The surface this binder covers is a mostly helical face of the bacterial protein GrpE, where leucine, valine, methionine and phenylalanine side chains lie among polar and charged ones.

Target sequence: MSSKEQKTPDGQAPEEIIKEQHDEVEAVEPEVAAEQVDPRDEQIANLEAQLAEAQTRERDALLRAKAEMENLRRRTELDVEKAHKFALEKFVNELLPVIDSLDRALEVADRANPDLSAMVEGIELTLKSMLDVVRKFGVDVIAETNVPLDPNVHQAIAMVESDDVTPGNVLGVMQKGYTLNGRTIRAAMVTVAKAKA

Starting design, an 82-residue helical minibinder: GKEELEEMKRDVLVMDLSIDSYSKIIEILKELLEVYKDEELKEDYDTLKKLLDFIKEAKKNFIEYAKKNLPKDFEEYEKLKQ

Every verdict on binding comes from a computed assessment of a modelled structure, and nothing is measured. All substitutions are in the binder, and residues numbered above 82 belong to the target. Each variant is built on the working design, the best so far, and compared with it.

The first variant changes aspartate 11 to isoleucine and leucine 13 to tyrosine, both in helix 1. Asp11 rests on target Leu116, while Leu13 has no steady partner. Predicted affinity is lower, so the start remains the working design. No reliable complex emerges, and the two effects cannot be separated.

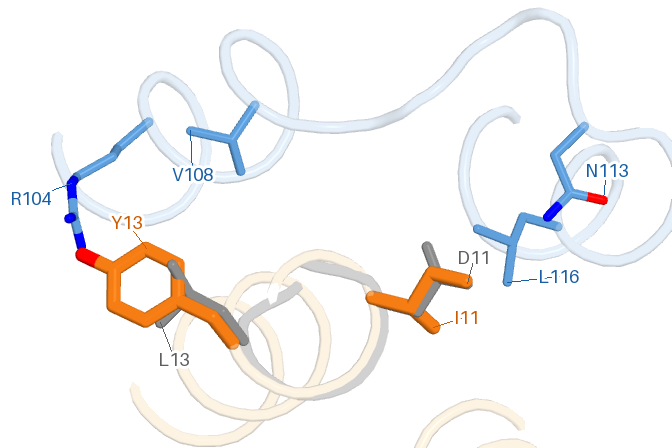
Aspartate 11 to isoleucine and leucine 13 to tyrosine, overlaid on the earlier pose, with old side chains gray, new ones orange and target residues, including Val108 and Leu116, blue. Dashes in these pictures mark polar contacts in a single prediction; the text follows the consensus of the predictions, so the two can differ.

Further along helix 1, leucine 32 to tyrosine replaces a side chain lying against target Ala87 and Phe91. The variant is predicted to bind more weakly and is dropped. Its placement is uncertain, but the ring may be too large for this spot.

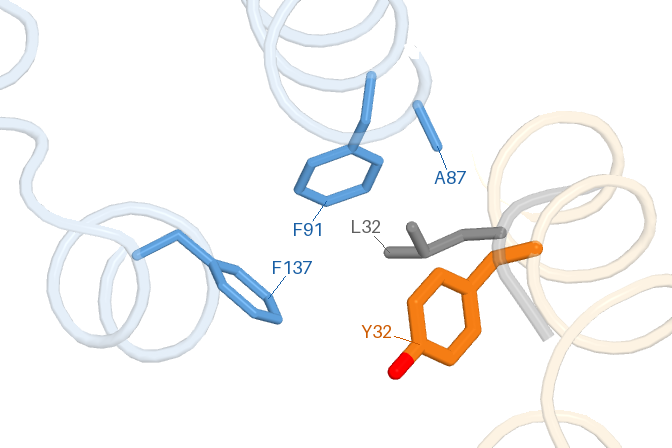
Leucine 32 to tyrosine, overlaid on the earlier pose beside target Ala87, Phe91 and Phe137.

Next come leucine 17 to aspartate, serine 18 to tryptophan and serine 21 to isoleucine, mid-helix positions that touch target Ala105, Ile123 and Leu102 respectively. Predicted affinity falls, and none is kept. There is no dependable pose to inspect; either a charge or extra bulk against this nonpolar patch could be responsible.

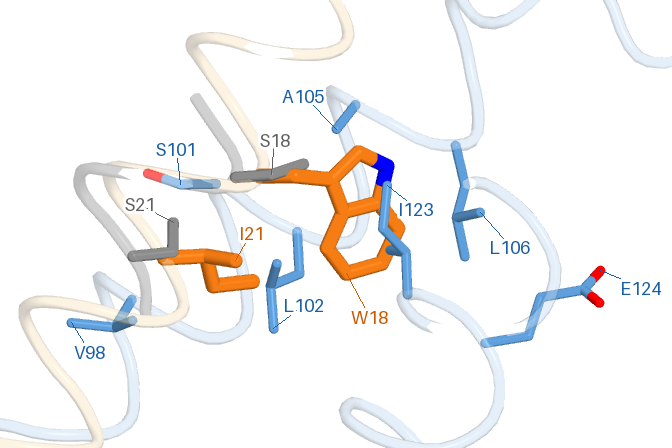
Serine 18 to tryptophan and serine 21 to isoleucine, overlaid on the earlier pose near target Leu102, Ala105 and Ile123.

Leucine 29 to phenylalanine alters a helix 1 contact with target Phe91. This variant is set aside, as its predicted affinity is lower. It has no convincing docked position, perhaps because a rigid ring cannot fit where leucine does.

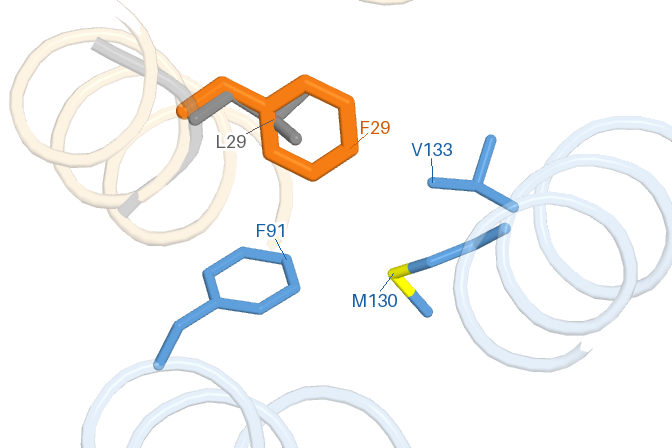
Leucine 29 to phenylalanine, with target Phe91, Met130 and Val133.

Aspartate 11 to asparagine revisits the position beside target Leu116. The variant is predicted to bind more tightly and becomes the working design. Asn11 keeps that contact, and binder Leu13 now meets target Val108. Asparagine has nearly the same shape without the charge, which probably suits a hydrophobic neighbor better.

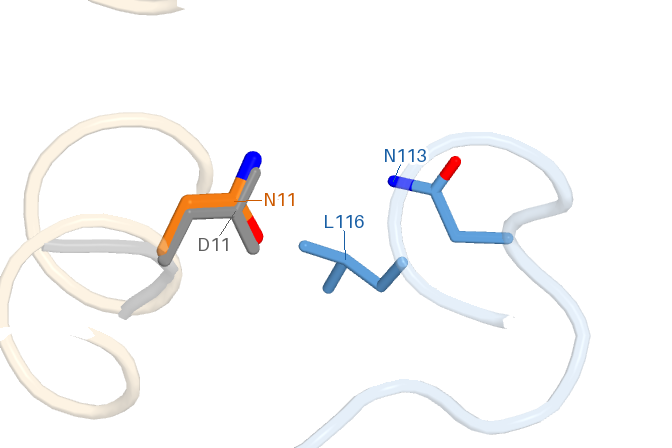
Aspartate 11 to asparagine, with target Asn113 and Leu116.

Leucine 32 to tyrosine is now tried on this background, where the leucine still touches target Ala87 and Phe91. Predicted affinity is far lower, so leucine stays. Again no trustworthy complex forms, consistent with limited room here.

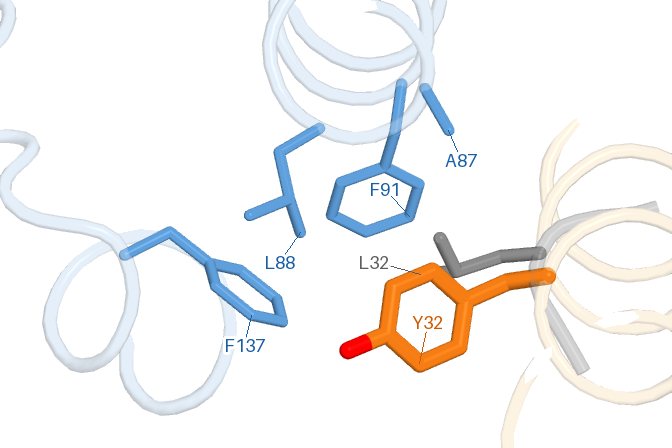
Leucine 32 to tyrosine, overlaid on the earlier pose among target Ala87, Leu88, Phe91 and Phe137.

Another variant combines valine 14 to leucine, glutamate 31 to lysine and aspartate 44 to asparagine. Val14 sits against target Val108, Ala109 and Met119; Glu31 forms a salt bridge with Lys90 while lying near Glu94; and Asp44, in helix 2, touches Met130. The combination is predicted to bind much more weakly and is discarded. With the pose unresolved, crowding at position 14 and loss of the salt bridge are only candidate explanations.

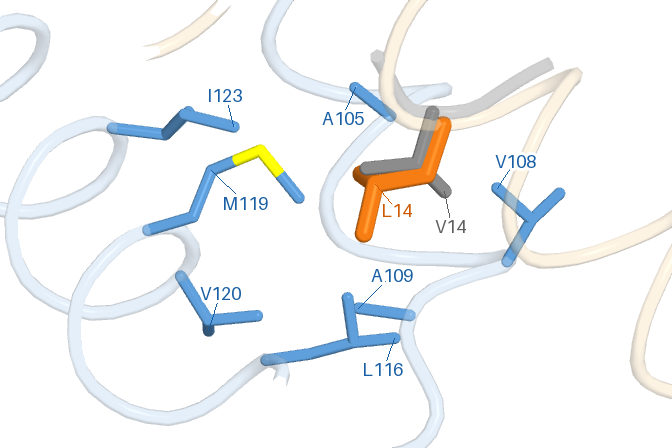
Valine 14 to leucine, with target Val108, Ala109 and Met119.

Isoleucine 28 to histidine changes a helix 1 residue that leans on target Phe91 and Glu94. Predicted affinity drops sharply, and the working design stands. The model cannot place this variant securely; a polar ring is probably a poor replacement for aliphatic packing against Phe91.

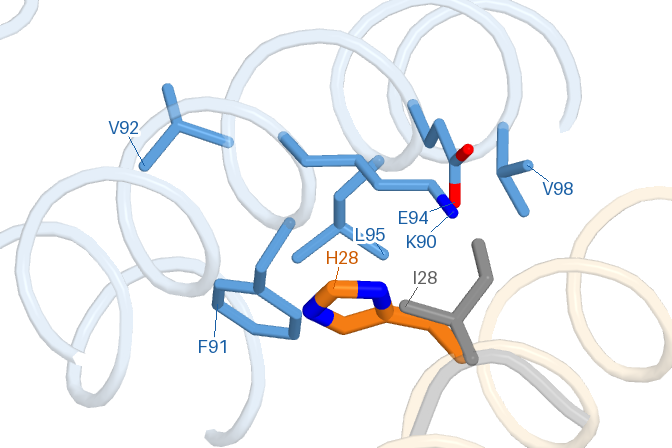
Isoleucine 28 to histidine, overlaid on the earlier pose near target Phe91, Glu94 and Leu95.

The same position changes again in isoleucine 28 to leucine, joined by tyrosine 65 to aspartate in helix 2 and lysine 72 to glutamate in helix 3. Of the old residues, only Ile28 has steady target contacts, with Phe91 and Glu94. This variant is predicted to bind far more tightly, and all three substitutions carry forward. Leu28 keeps both partners and adds Leu95. Binder Leu17 reaches target Arg104, Lys24 forms a salt bridge with Glu94, and Leu51 meets Gly122, although Asn11 loses Leu116 and Tyr22 loses Leu102. Leucine's branching may fit better, but the two distant substitutions could also contribute.

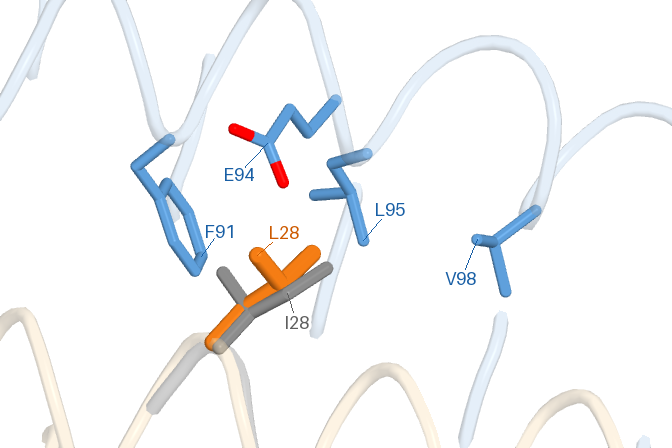
Isoleucine 28 to leucine, with target Phe91, Glu94, Leu95 and Val98.

Serine 21 to phenylalanine and leucine 29 to isoleucine alter contacts with target Leu102 and Phe91 respectively. Much lower predicted affinity rules the pair out. No clear binding geometry results; the ring may hold the helices apart, or isoleucine may pack less well.

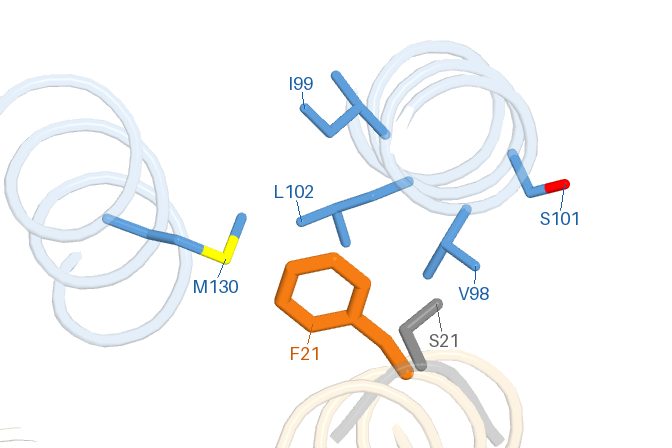
Serine 21 to phenylalanine, with target Val98, Ser101 and Leu102.

Leucine 13 to valine is paired with leucine 32 to glutamine. Leu13 touches target Val108, and Leu32 by now touches Ala87, Leu88, Phe91 and Phe137. Predicted affinity is higher, making this the working design. Val13 retains Val108, while Gln32 retains only Phe91. The binder shifts: its Leu41 meets target His84, and Tyr22 trades hydrogen bonds to the backbone of Gly122 and Ile123 for one to Thr126. Flexible glutamine may allow a better overall seating, though neither substitution is tested alone.

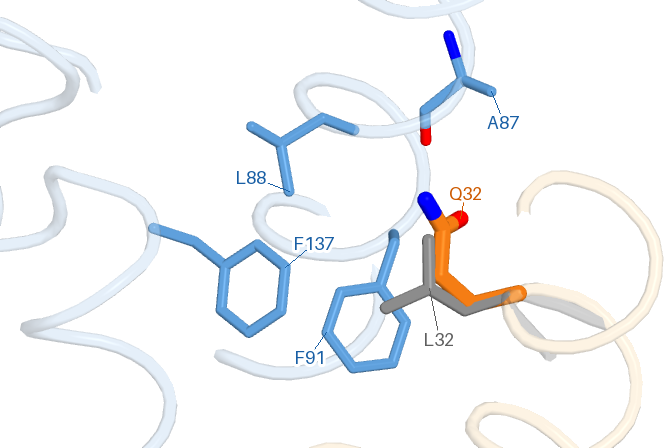
Leucine 32 to glutamine, with target Ala87, Leu88, Phe91 and Phe137.

In the loop after helix 2, leucine 70 to histidine replaces a residue lying on target Asp115, Leu116 and Met119. Predicted affinity is essentially unchanged, and Leu70 stays. His70 holds the same partners and adds a hydrogen bond to the Asp115 backbone. That gain may be offset as binder Asp65 and Asn69 lose touch with Ala118 and Asp115.

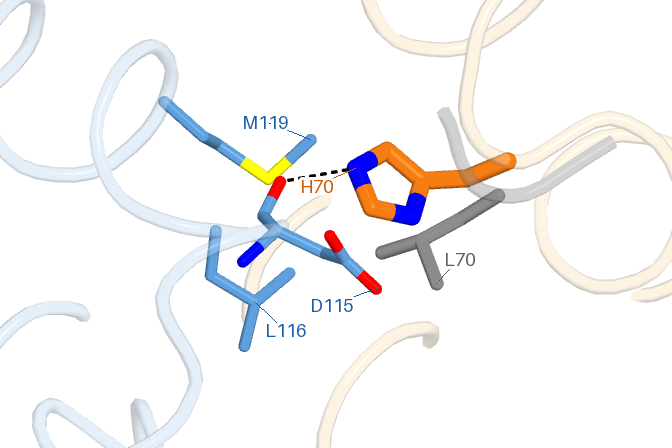
Leucine 70 to histidine, with target Asp115, Leu116 and Met119.

Asparagine 11 to phenylalanine changes a residue that now only grazes target Asn113 and Leu116. The result is predicted to bind far more weakly, so asparagine is retained. No credible pose shows why, but the position seems to prefer a small polar group to a large hydrophobic one.

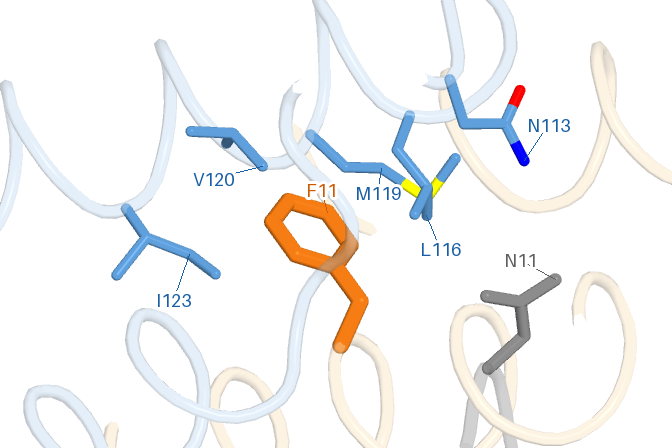
Asparagine 11 to phenylalanine, overlaid on the earlier pose near target Asn113, Leu116 and Met119.

Serine 18 to tryptophan comes with aspartate 44 to tryptophan and phenylalanine 62 to leucine. Ser18 brushes target Leu102, Ala105 and Ile123; in helix 2, Asp44 touches Phe137 and Phe62 covers Met119 and Ile123. Predicted affinity is much lower, and the variant is dropped. In a shifted pose, Trp18 contacts Ala105, Ala109, Met119, Val120 and Ile123, and Trp44 contacts Thr126, Ser129 and Met130. However, Leu62 has no steady partner, and binder Arg10, Val13 and Val14 all leave Val108. The tryptophans may gain their contacts at the expense of the existing fit.

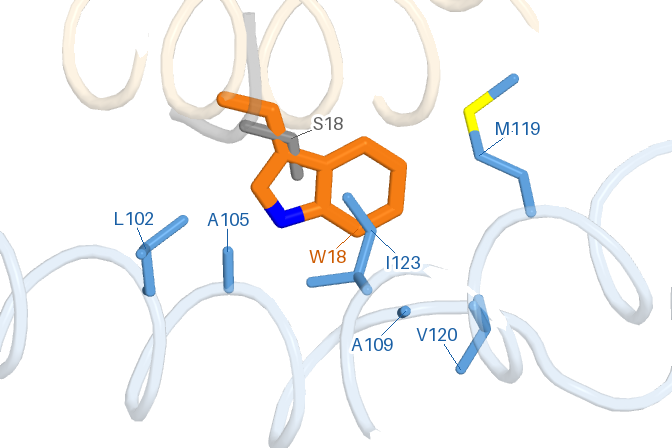
Serine 18 to tryptophan, with target Ala105, Ala109, Met119 and Ile123.

Leucine 28 to phenylalanine and leucine 51 to alanine involve both long helices. Leu28 sits on target Phe91, Glu94 and Leu95, and Leu51 on Ser129, Met130 and Val133. The pair is predicted to bind much more weakly, and both leucines stay. The complex is too uncertain to read, though one site may be overfilled and the other left hollow.

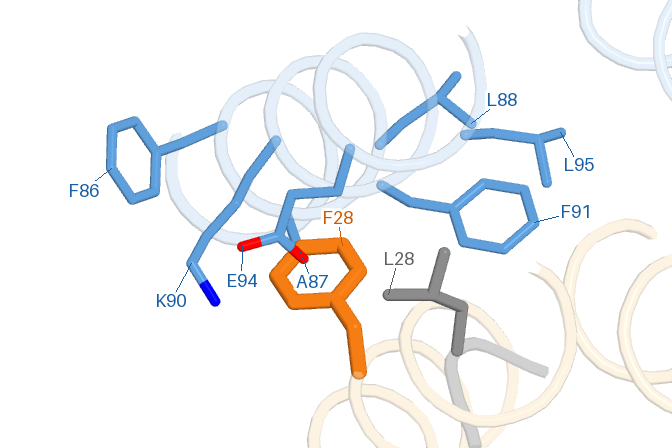
Leucine 28 to phenylalanine, overlaid on the earlier pose near target Phe91, Glu94 and Leu95.

Isoleucine 25 to leucine is combined with aspartate 44 to valine and leucine 51 to valine. Ile25, in helix 1, touches target Val98 and Met130; Asp44 touches Phe137; and Leu51 touches Ser129, Met130 and Val133. Predicted affinity is far lower, so none is adopted. Leu25 keeps its partners, but the binder shifts, Val44 moves onto Met130 and Val133, and Val51 only skims Thr126. Binder Val13 and Leu17 lose Val108 and Arg104. Shortening residue 51 may help unseat the interface, although its effect is not isolated.

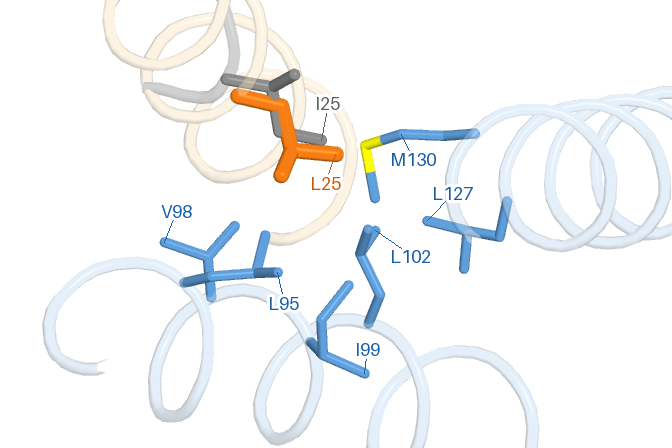
Isoleucine 25 to leucine, with target Leu95, Val98, Leu102 and Met130.

The best design overall carries aspartate 11 to asparagine, leucine 13 to valine, isoleucine 28 to leucine, leucine 32 to glutamine, tyrosine 65 to aspartate and lysine 72 to glutamate. It is predicted to bind far more tightly than the start, with a confidently modelled interface.

Final sequence: GKEELEEMKRNVVVMDLSIDSYSKIIELLKEQLEVYKDEELKEDYDTLKKLLDFIKEAKKNFIEDAKKNLPEDFEEYEKLKQ

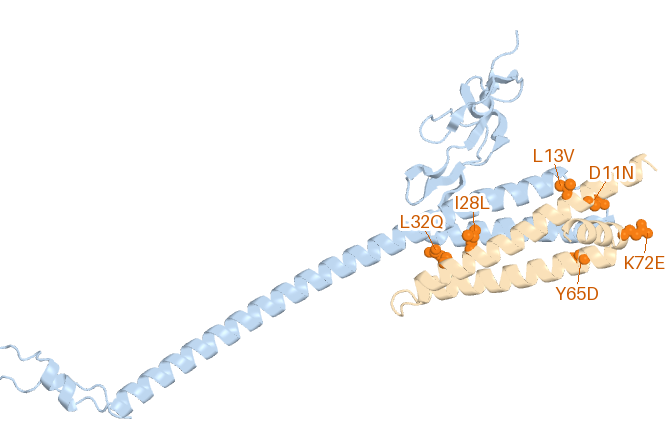
The final complex, with the target pale blue, the binder pale orange and side chains that differ from the start as orange spheres.

For this face of GrpE, the predictions favor two helices presenting closely fitted, mostly hydrophobic side chains. On binder helix 1, Val13 and Val14 cover target Val108, Leu17 lies on Arg104 and Ala105, Ile25 bridges Val98 and Met130, and Leu28 and Leu29 meet Phe91. Tyr22 supplies a hydrogen bond to Thr126. On helix 2, Leu51 covers Met130 and Val133, and Phe62 covers Met119 and Ile123. Small, neutral asparagine is favored at 11, glutamine is accommodated at 32, and loop position 70 accepts leucine or histidine.

The clearest things to avoid are the rings tested singly: phenylalanine at 11 or 29, histidine at 28 and tyrosine at 32 each lower predicted affinity. Combined variants also suggest, less firmly, keeping positions 18 and 21 small and not shortening the side chains at 51 and 62.